# Nanobody variants against a DUF559 domain-containing protein

The site posed a mixed chemical problem. A binder had to cover aromatic side chains, satisfy the backbone of an exposed strand and accommodate the glutamates of a neighbouring helix. The target was a DUF559 domain-containing protein from the Bacteroidota/Chlorobiota group, possibly a single domain of it, and the binder was a nanobody (VHH).

Target sequence: MAENNRYNKNLKPLAKSLRADSTKSEIRLWCELLNKRKLGYSFLRQRPIGNYIADFMCKELMLVIEVDGYSHRFKTEEDAVRDKALAELGFTVFRFTDSEVMNDLTNVQRTLEIWIAEKMEKKQ

Starting nanobody: QLQLVESGGGLVQAGGSLRLSCTASGSVNSMGWFRQGPGKEREFVAYILLSGGTKYYADSVKGRFTISRDNAKNTLYLQMNSLKSEDTAVYYCAALMEGPYPRLVWGKGTRVTVSS

In silico complex, binder last:
């Protein structure tokens, strides 16, 4: 049995549904920064990882990117549990707000580029 | 909690120089400077990687600004020479936190005003 990604396979149908219902900010981040290897890496949307569904994931970078809507501002403890679980599986988790993606996308891009550059320099 | 404290801003005549400093309260990876001019969005100025010390500059400041860091003092510097009125802005220190939950952390900013 393949051990790739270590996720609950029962989440596949839900992940497909969530991709169809993506928010404006998730769509903007995907289309402007993540799809078609725009950052030089392949990202997947709404990817099951363990018992969670990540908004975006890049396996090569072991990177999860989450976009938080307005209601996420009031769920910080749940976010901490989720982020810790993903980190225990070896992922780094970036979390951006809807406002950052919609109103400050250049900074989102710079943040990701800086992290990628630092990670690649450490591999040398 | 990581905190960034900027200093060194002020009023300076066009053609003059200023040196900004930013001290981080804890471990950081890469650090950099951004700025926000009146009525403008925050923009990238310069950045320096922890590993190898590779430096990046916005085209508008290349040749005039120099970024550096002192890892022993956990301090970032921006030497700004040949200042122009277009450089008037609040300058923000930014640092990428170490660990599995990276985030750019921002200082409160230091104001630079370049008078003609």
């Amino acid at each position: 049995m393949a051990e790739n990604n270590r996720y609950n396979k029962n989440l596949k149908p839900l992940a497909k549904s969530l991709r169809a219902d993506s928010t404006k900010s998730e769509i903007r981040l995907w289309c402007e920064l993540l799809n078609k290897r725009k950052l030089g890496y392949s990202f997947l949307r709404q990817r099951p990882i363990g018992n969670y569904i990540a908004d975006f994931m890049c396996k090569e970078l072991m990177l999860v990117i989450e976009v938080d809507g307005y209601s996420h501002r009031f769920k910080t403890e749940e976010d901490a549990v989720r982020d810790k679980a993903l980190a225990e599986l070896g992922f780094t988790v970036f979390r951006f707000t809807d406002s950052e993606v919609m109103n400050d996308l250049t900074n989102v891009q710079r943040t990701l580029e800086i992290w990628i550059a630092e990670k690649m320099e450490k591999k040398q | 909690q990581l905190q960034l404290v900027e200093s060194g801003g002020g009023l300076v005549q066009a053609g003059g120089s200023l040196r900004l400093s930013c001290t981080a309260s804890g471990s950081v990876n890469s650090m950099g400077w951004f700025r926000q001019g009146p009525g403008k969005e925050r923009e990238f100025v310069a950045y320096i990687l922890l590993s190898g010390g590779t430096k990046y500059y916005a085209d508008s400041v290349k040749g005039r600004f120099t970024i550096s860091r002192d890892n022993a003092k956990n301090t970032l510097y921006l030497q700004m020479n040949s200042l122009k009125s277009e450089d008037t802005a609040v300058y923000y220190c930014a640092a990428l936190m170490e660990g599995p939950y990276p985030r750019l952390v921002w200082g409160k900013g230091t104001r630079v005003t370049v008078s003609s």

Every structure and change in binding described here was predicted, and none was measured. Residues are numbered sequentially along each chain, without an antibody numbering scheme.

In the starting model, the nanobody's third binding loop, CDR3, lay along target strand residues T92 to R95 and reached target W115. CDR1 and CDR2 met the helix carrying target E118 and E121. Each variant was made from, and compared with, the best design so far, called the working design.

## Y101F

The CDR3 mutation Y101F raised predicted affinity and was carried forward. The tyrosine had rested against target helix residues D83 and A87. Phenylalanine kept both contacts and also reached V93 on the target strand, suggesting that the ring settled more easily against this partly nonpolar patch without its hydroxyl.

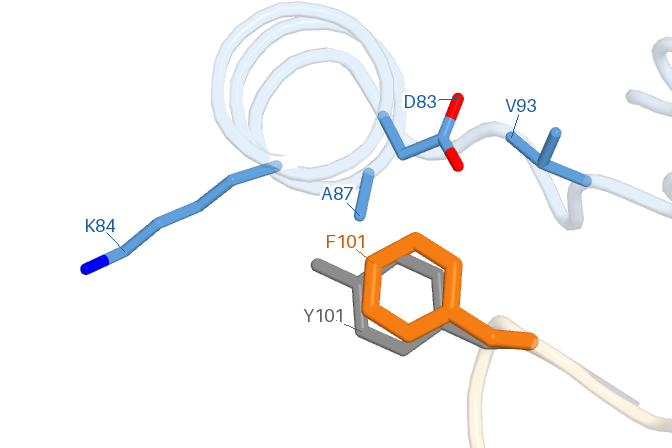
Y101F is shown with the old side chain in gray, the new one in orange and target D83, K84, A87 and V93 in blue. In every panel, a dashed line is a polar contact in that particular model; the discussion ignores those that don't recur across predictions.

## F101H

F101H scored far below the working design. Histidine kept target D83 but lost A87 and V93. Binder L96 also left target F94, and binder P100 left target A87. A new salt bridge from binder E98 to target K122 did not compensate. The smaller, more polar ring probably supported the loop less well.

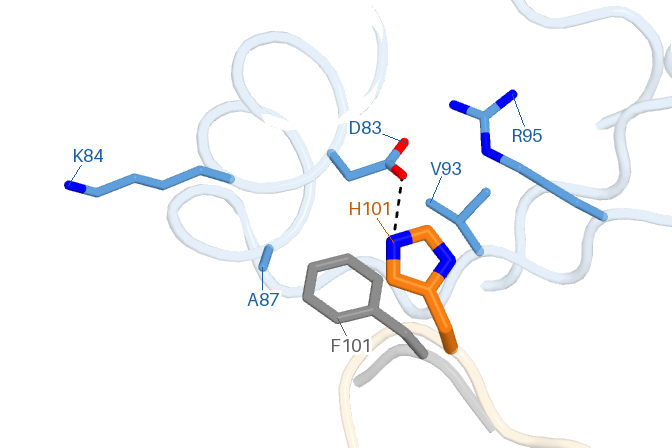
F101H is shown with target D83, K84, A87, V93 and R95.

## T54R

Predicted affinity was essentially unchanged by T54R in CDR2, so threonine stayed. It had hydrogen-bonded to target E121, whereas arginine only grazed that residue. Placing a positive charge near the glutamate produced no salt bridge, and the original hydrogen bond appeared dispensable.

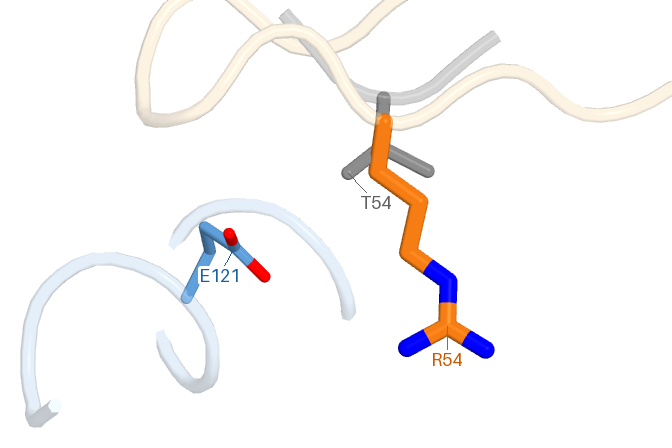
T54R is shown beside target E121.

## P100F

With P100F in CDR3, the nanobody was much less likely to bind, by the model. Both residues touched target A87 and made a backbone hydrogen bond with target V93, so the contacts did not explain the loss. Proline restricts the backbone and may have held the loop in a shape suited to the strand.

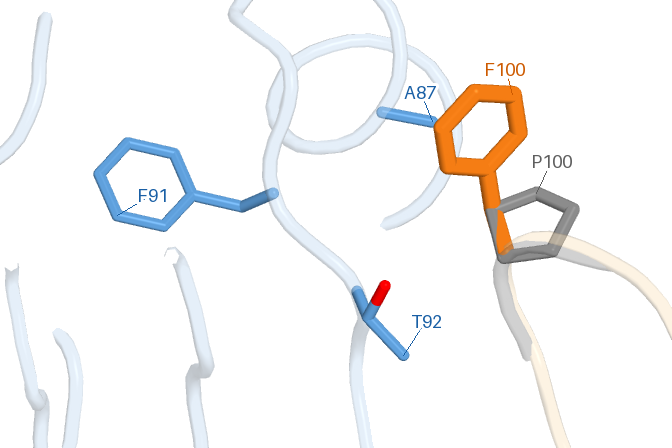
P100F is shown with target A87, F91 and T92.

## S51Y, L96F and P102V

Combining S51Y in CDR2 with L96F and P102V in CDR3 lowered predicted affinity sharply. Binder S51 had hydrogen-bonded to target E118 through both backbone and side chain, while binder L96 and P102 had covered target F94 and W115. The variant could not be placed reliably on the target. Crowding by the new rings was plausible, but no single mutation could be blamed.

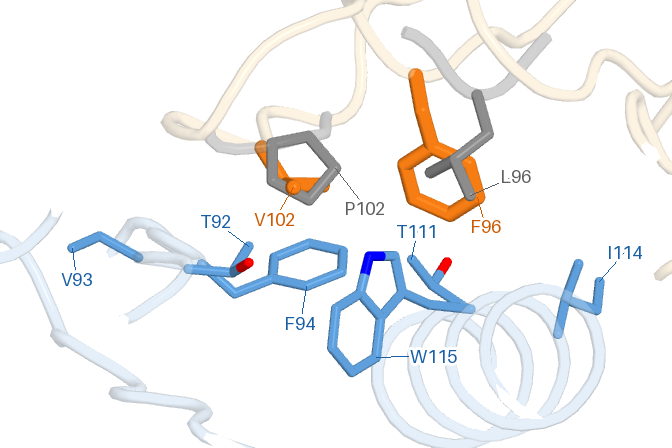
P102V and L96F are shown with target T92, V93, F94, T111, I114 and W115.

## P100G

The P100G variant scored far below the working design. Proline's contacts with target A87 and V93 gave way to an uncertain binding arrangement. Since both a large residue and a tiny, flexible one fared badly here, proline's backbone constraint seemed to matter more than side-chain size.

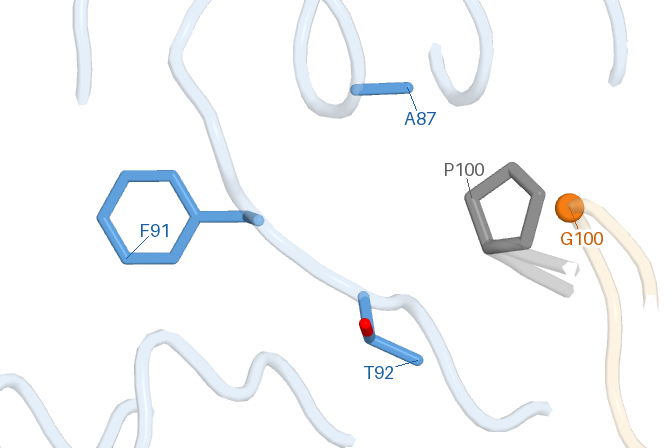
P100G is shown with target A87, F91 and T92.

## S30T

S30T, in CDR1, scored level with the working design and was not kept. Threonine preserved serine's hydrogen bond to target E118 and added a contact with target I114. There seemed to be room for the extra methyl group, but little to gain from it.

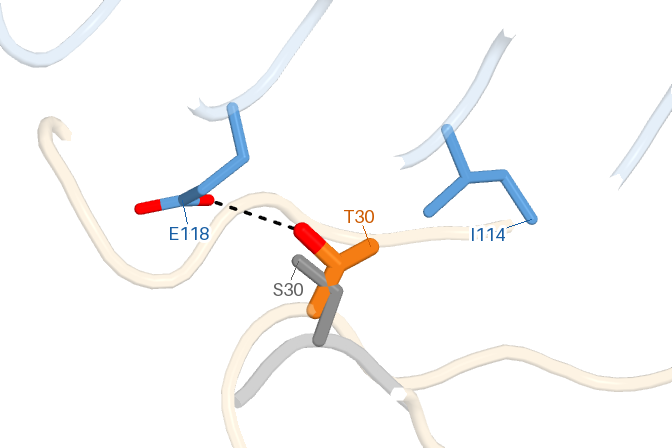
S30T is shown with target I114 and E118.

## S30Y

Predicted affinity fell with S30Y. Tyrosine touched target I114, as threonine had, but lost the hydrogen bond to target E118, and binder N29 lost contact with that glutamate too. Its hydroxyl probably sat too far from the backbone to replace serine's.

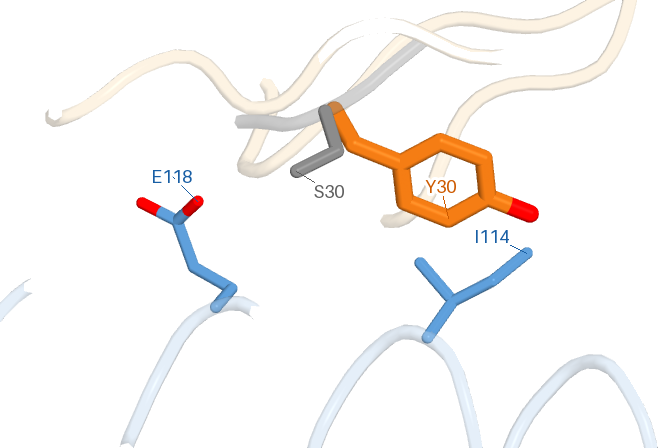
S30Y is shown with target I114 and E118.

## N29L, G52N and P100I

A variant with N29L, G52N and P100I, one mutation in each loop, was far less likely to bind, by the model. Binder N29 had touched target E118, binder G52 had brushed target E121, and binder P100 had paired with the strand. No dependable complex emerged. Losing the proline could have been enough, given the other results at that position, though the effects were not separated.

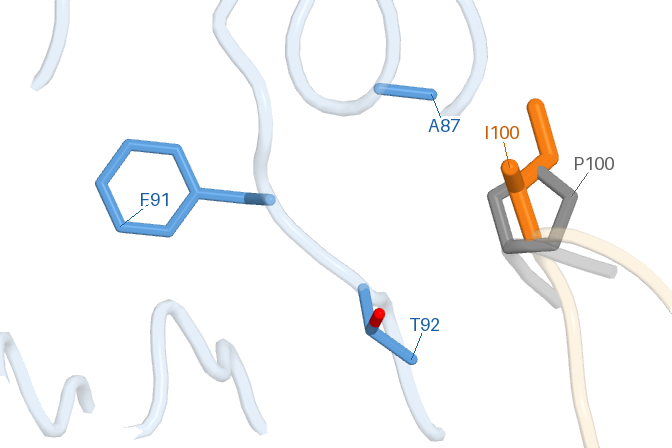
P100I is shown with target A87, F91 and T92.

## N29D, Y47F and R103Y

Together, N29D, Y47F and R103Y caused a large fall in predicted affinity. Binder N29 had lain against target E118, and binder Y47, at the edge of CDR2, against target I114. Binder R103 had no stable partner in the working design. The variant's position on the target was uncertain. Aspartate may have been repelled by target E118, but the cause remained unresolved.

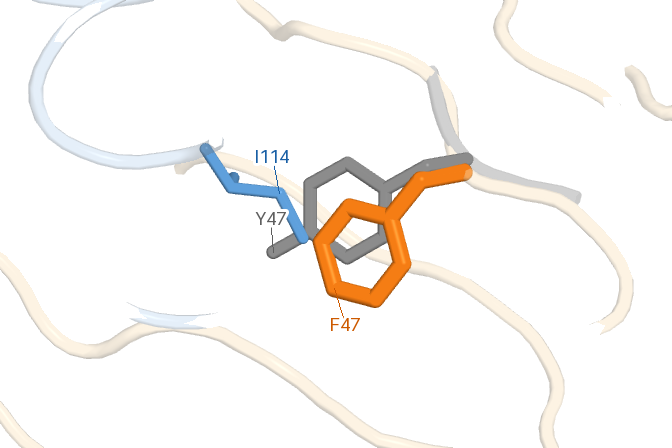
Y47F is shown beside target I114.

## L104G

L104G, late in CDR3, left predicted affinity about where it was and was not adopted. Leucine had leaned on target helix residue T111, while glycine made no lasting contact. This suggested that the leucine side chain contributed little overall.

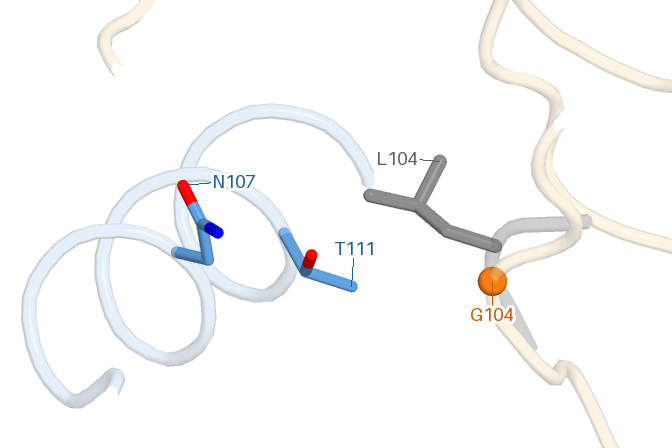
L104G is shown with target N107 and T111.

## P102V

On its own, P102V scored far below the working design. Proline had fitted against target T92, F94 and W115, and the valine variant had no well-defined placement. Both side chains are small and nonpolar, so a change in loop shape in this sequence was a more likely cause than lost hydrophobicity.

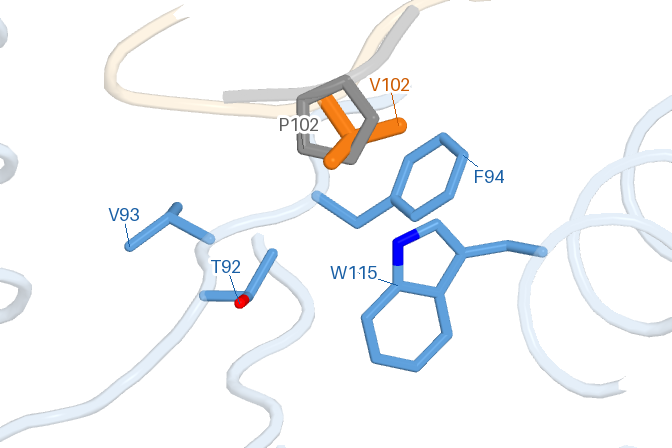
P102V is shown with target T92, V93, F94 and W115.

## L96T

Predicted affinity dropped steeply with L96T, near the start of CDR3. Leucine had covered target F94 and W115, but with threonine the model did not settle on a reliable complex. A shorter, polar side chain was probably a poor match for these aromatic rings.

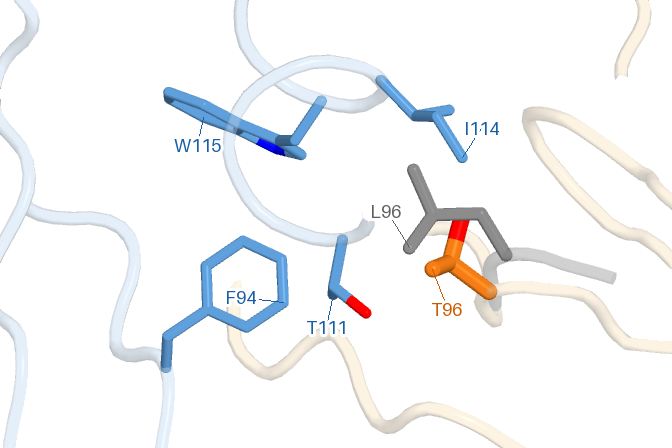
L96T is shown with target F94, T111, I114 and W115.

## L104N

L104N made the nanobody more likely to bind, by the model, and joined Y101F in the working design. Where leucine had simply touched target T111, asparagine formed a hydrogen bond with it. An amide can both donate and accept hydrogen bonds, which plausibly suited this polar spot on the helix.

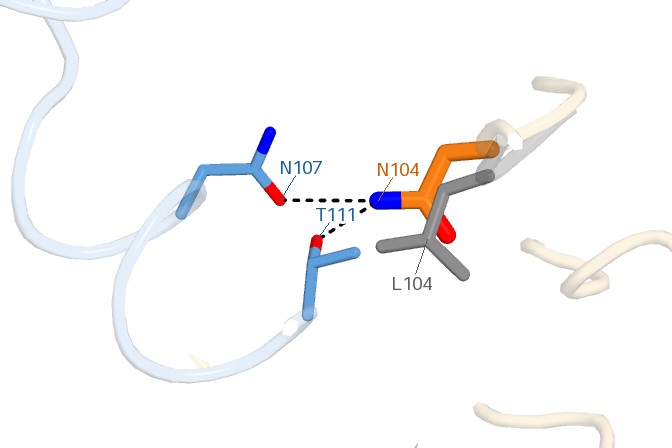
L104N is shown with target N107 and T111.

## L96T in the N104 background

Repeated in the new working design, L96T lowered predicted affinity, though less severely than before. Here leucine contacted target W115, while threonine touched target F94 instead. Binder R103 also moved against target R95, bringing like charges together. Either the lost tryptophan contact or that repulsion could have contributed.

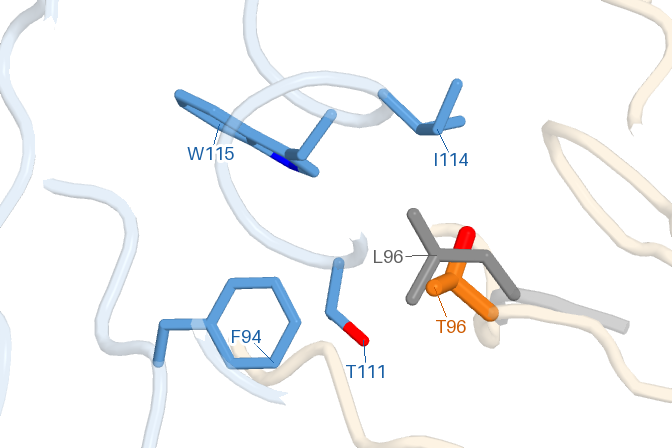
L96T is shown among target F94, T111, I114 and W115.

## G52R, E98D and P102V

The combination of G52R, E98D and P102V scored above the working design, and all three mutations were carried forward. In CDR2, glycine had scarcely reached target E121. Arginine lay along target E121 and Q124 and hydrogen-bonded to their backbones, a good chemical match for the exposed carbonyls at a helix end. Binder position 98 had no persistent contact before or after.

Binder V102 gave up proline's contact with target T92, kept F94 and W115, and formed backbone hydrogen bonds with target V93 and R95. Unlike proline, valine has a backbone NH available for strand pairing. Elsewhere, binder R103 gained a salt bridge to target D68, binder S51 traded its packing against target E121 for a hydrogen bond, and binder F101 lost target V93.

P102V alone had fared very badly, so its effect apparently depended on the accompanying mutations or on binder N104. The gain could not be assigned to any one change.

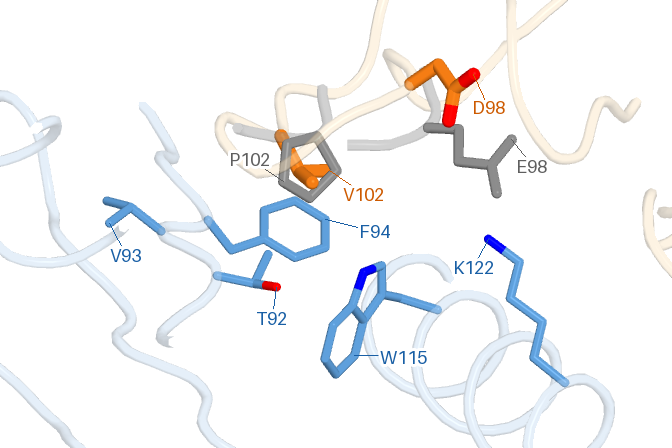
P102V and E98D are shown with target T92, V93, F94, W115 and K122.

## L96V

With L96V, predicted affinity fell. Like threonine, valine touched target F94 in place of W115, and a regained contact between binder N29 and target E118 did not make up the difference. Because valine is nonpolar, polarity alone could not explain the losses at this position. Leucine's longer reach was the likelier requirement.

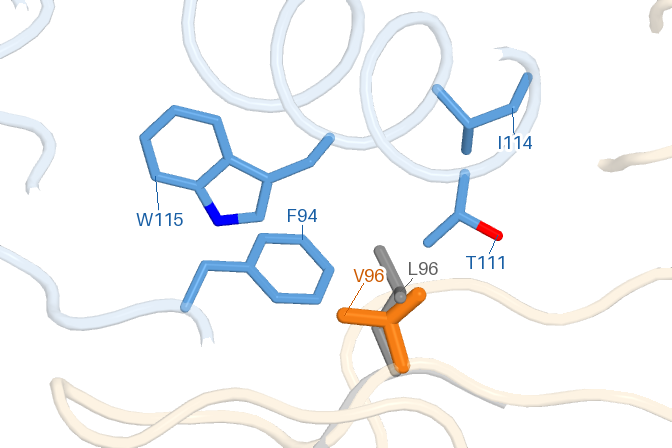
L96V is shown with target F94, T111, I114 and W115.

## N104P

N104P scored about the same as the working design, and asparagine was retained. By this stage, asparagine touched target T111 without the earlier hydrogen bond. Proline instead met target F94 and F96. Binder L96 gained target F94 and T111, and binder N29 gained target E118, but binder S30 lost its hydrogen bond to that glutamate. These changes may have cancelled out.

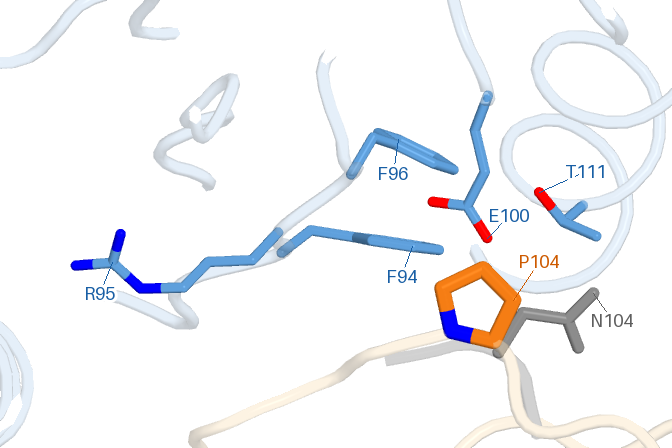
N104P is shown with target F94, R95, F96, E100 and T111.

## The final design

The best design overall carried G52R, E98D, Y101F, P102V and L104N. It scored far above the starting nanobody, and its interface was predicted with confidence.

Final nanobody: QLQLVESGGGLVQAGGSLRLSCTASGSVNSMGWFRQGPGKEREFVAYILLSRGTKYYADSVKGRFTISRDNAKNTLYLQMNSLKSEDTAVYYCAALMDGPFVRNVWGKGTRVTVSS

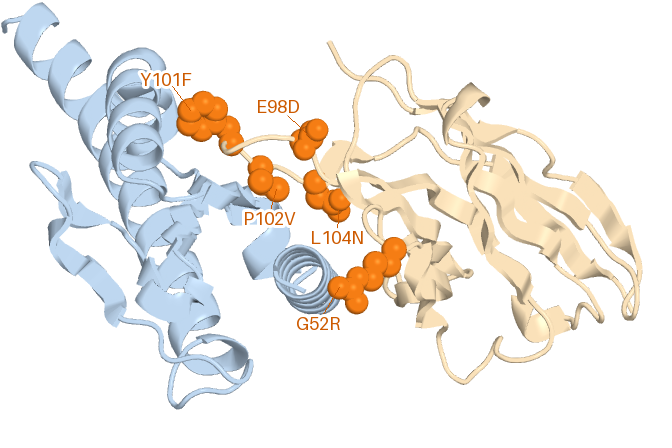
The whole final complex is shown with the target in pale blue, the binder in pale orange and the side chains that differ from the start as orange spheres.

## What this target wants from a binder

The predictions favored a CDR3 that paired with the target strand at V93 and R95 while covering the nonpolar surface around it. On the binder, this meant leucine at 96 to reach target W115, proline at 100, probably to shape the loop, and phenylalanine at 101 against target D83, K84 and A87. Binder position 102 suited a compact nonpolar residue over target F94 and W115, with valine favored only alongside binder R52, D98 and N104. At binder position 104, asparagine scored above leucine, and proline later matched it.

Along the helix, the predictions favored hydrogen-bond donors facing target E118 and E121. These came from a small hydroxyl side chain at binder position 30 and from binder L50's backbone, S51 and R52, although S51 and R52 were never tested alone. Binder F34, F44, Y47 and L49 provided further packing along the same helix.

The binder changes to avoid, by these predictions, were shortening L96, replacing P100, putting histidine at 101 or tyrosine at 30, and introducing V102 in isolation.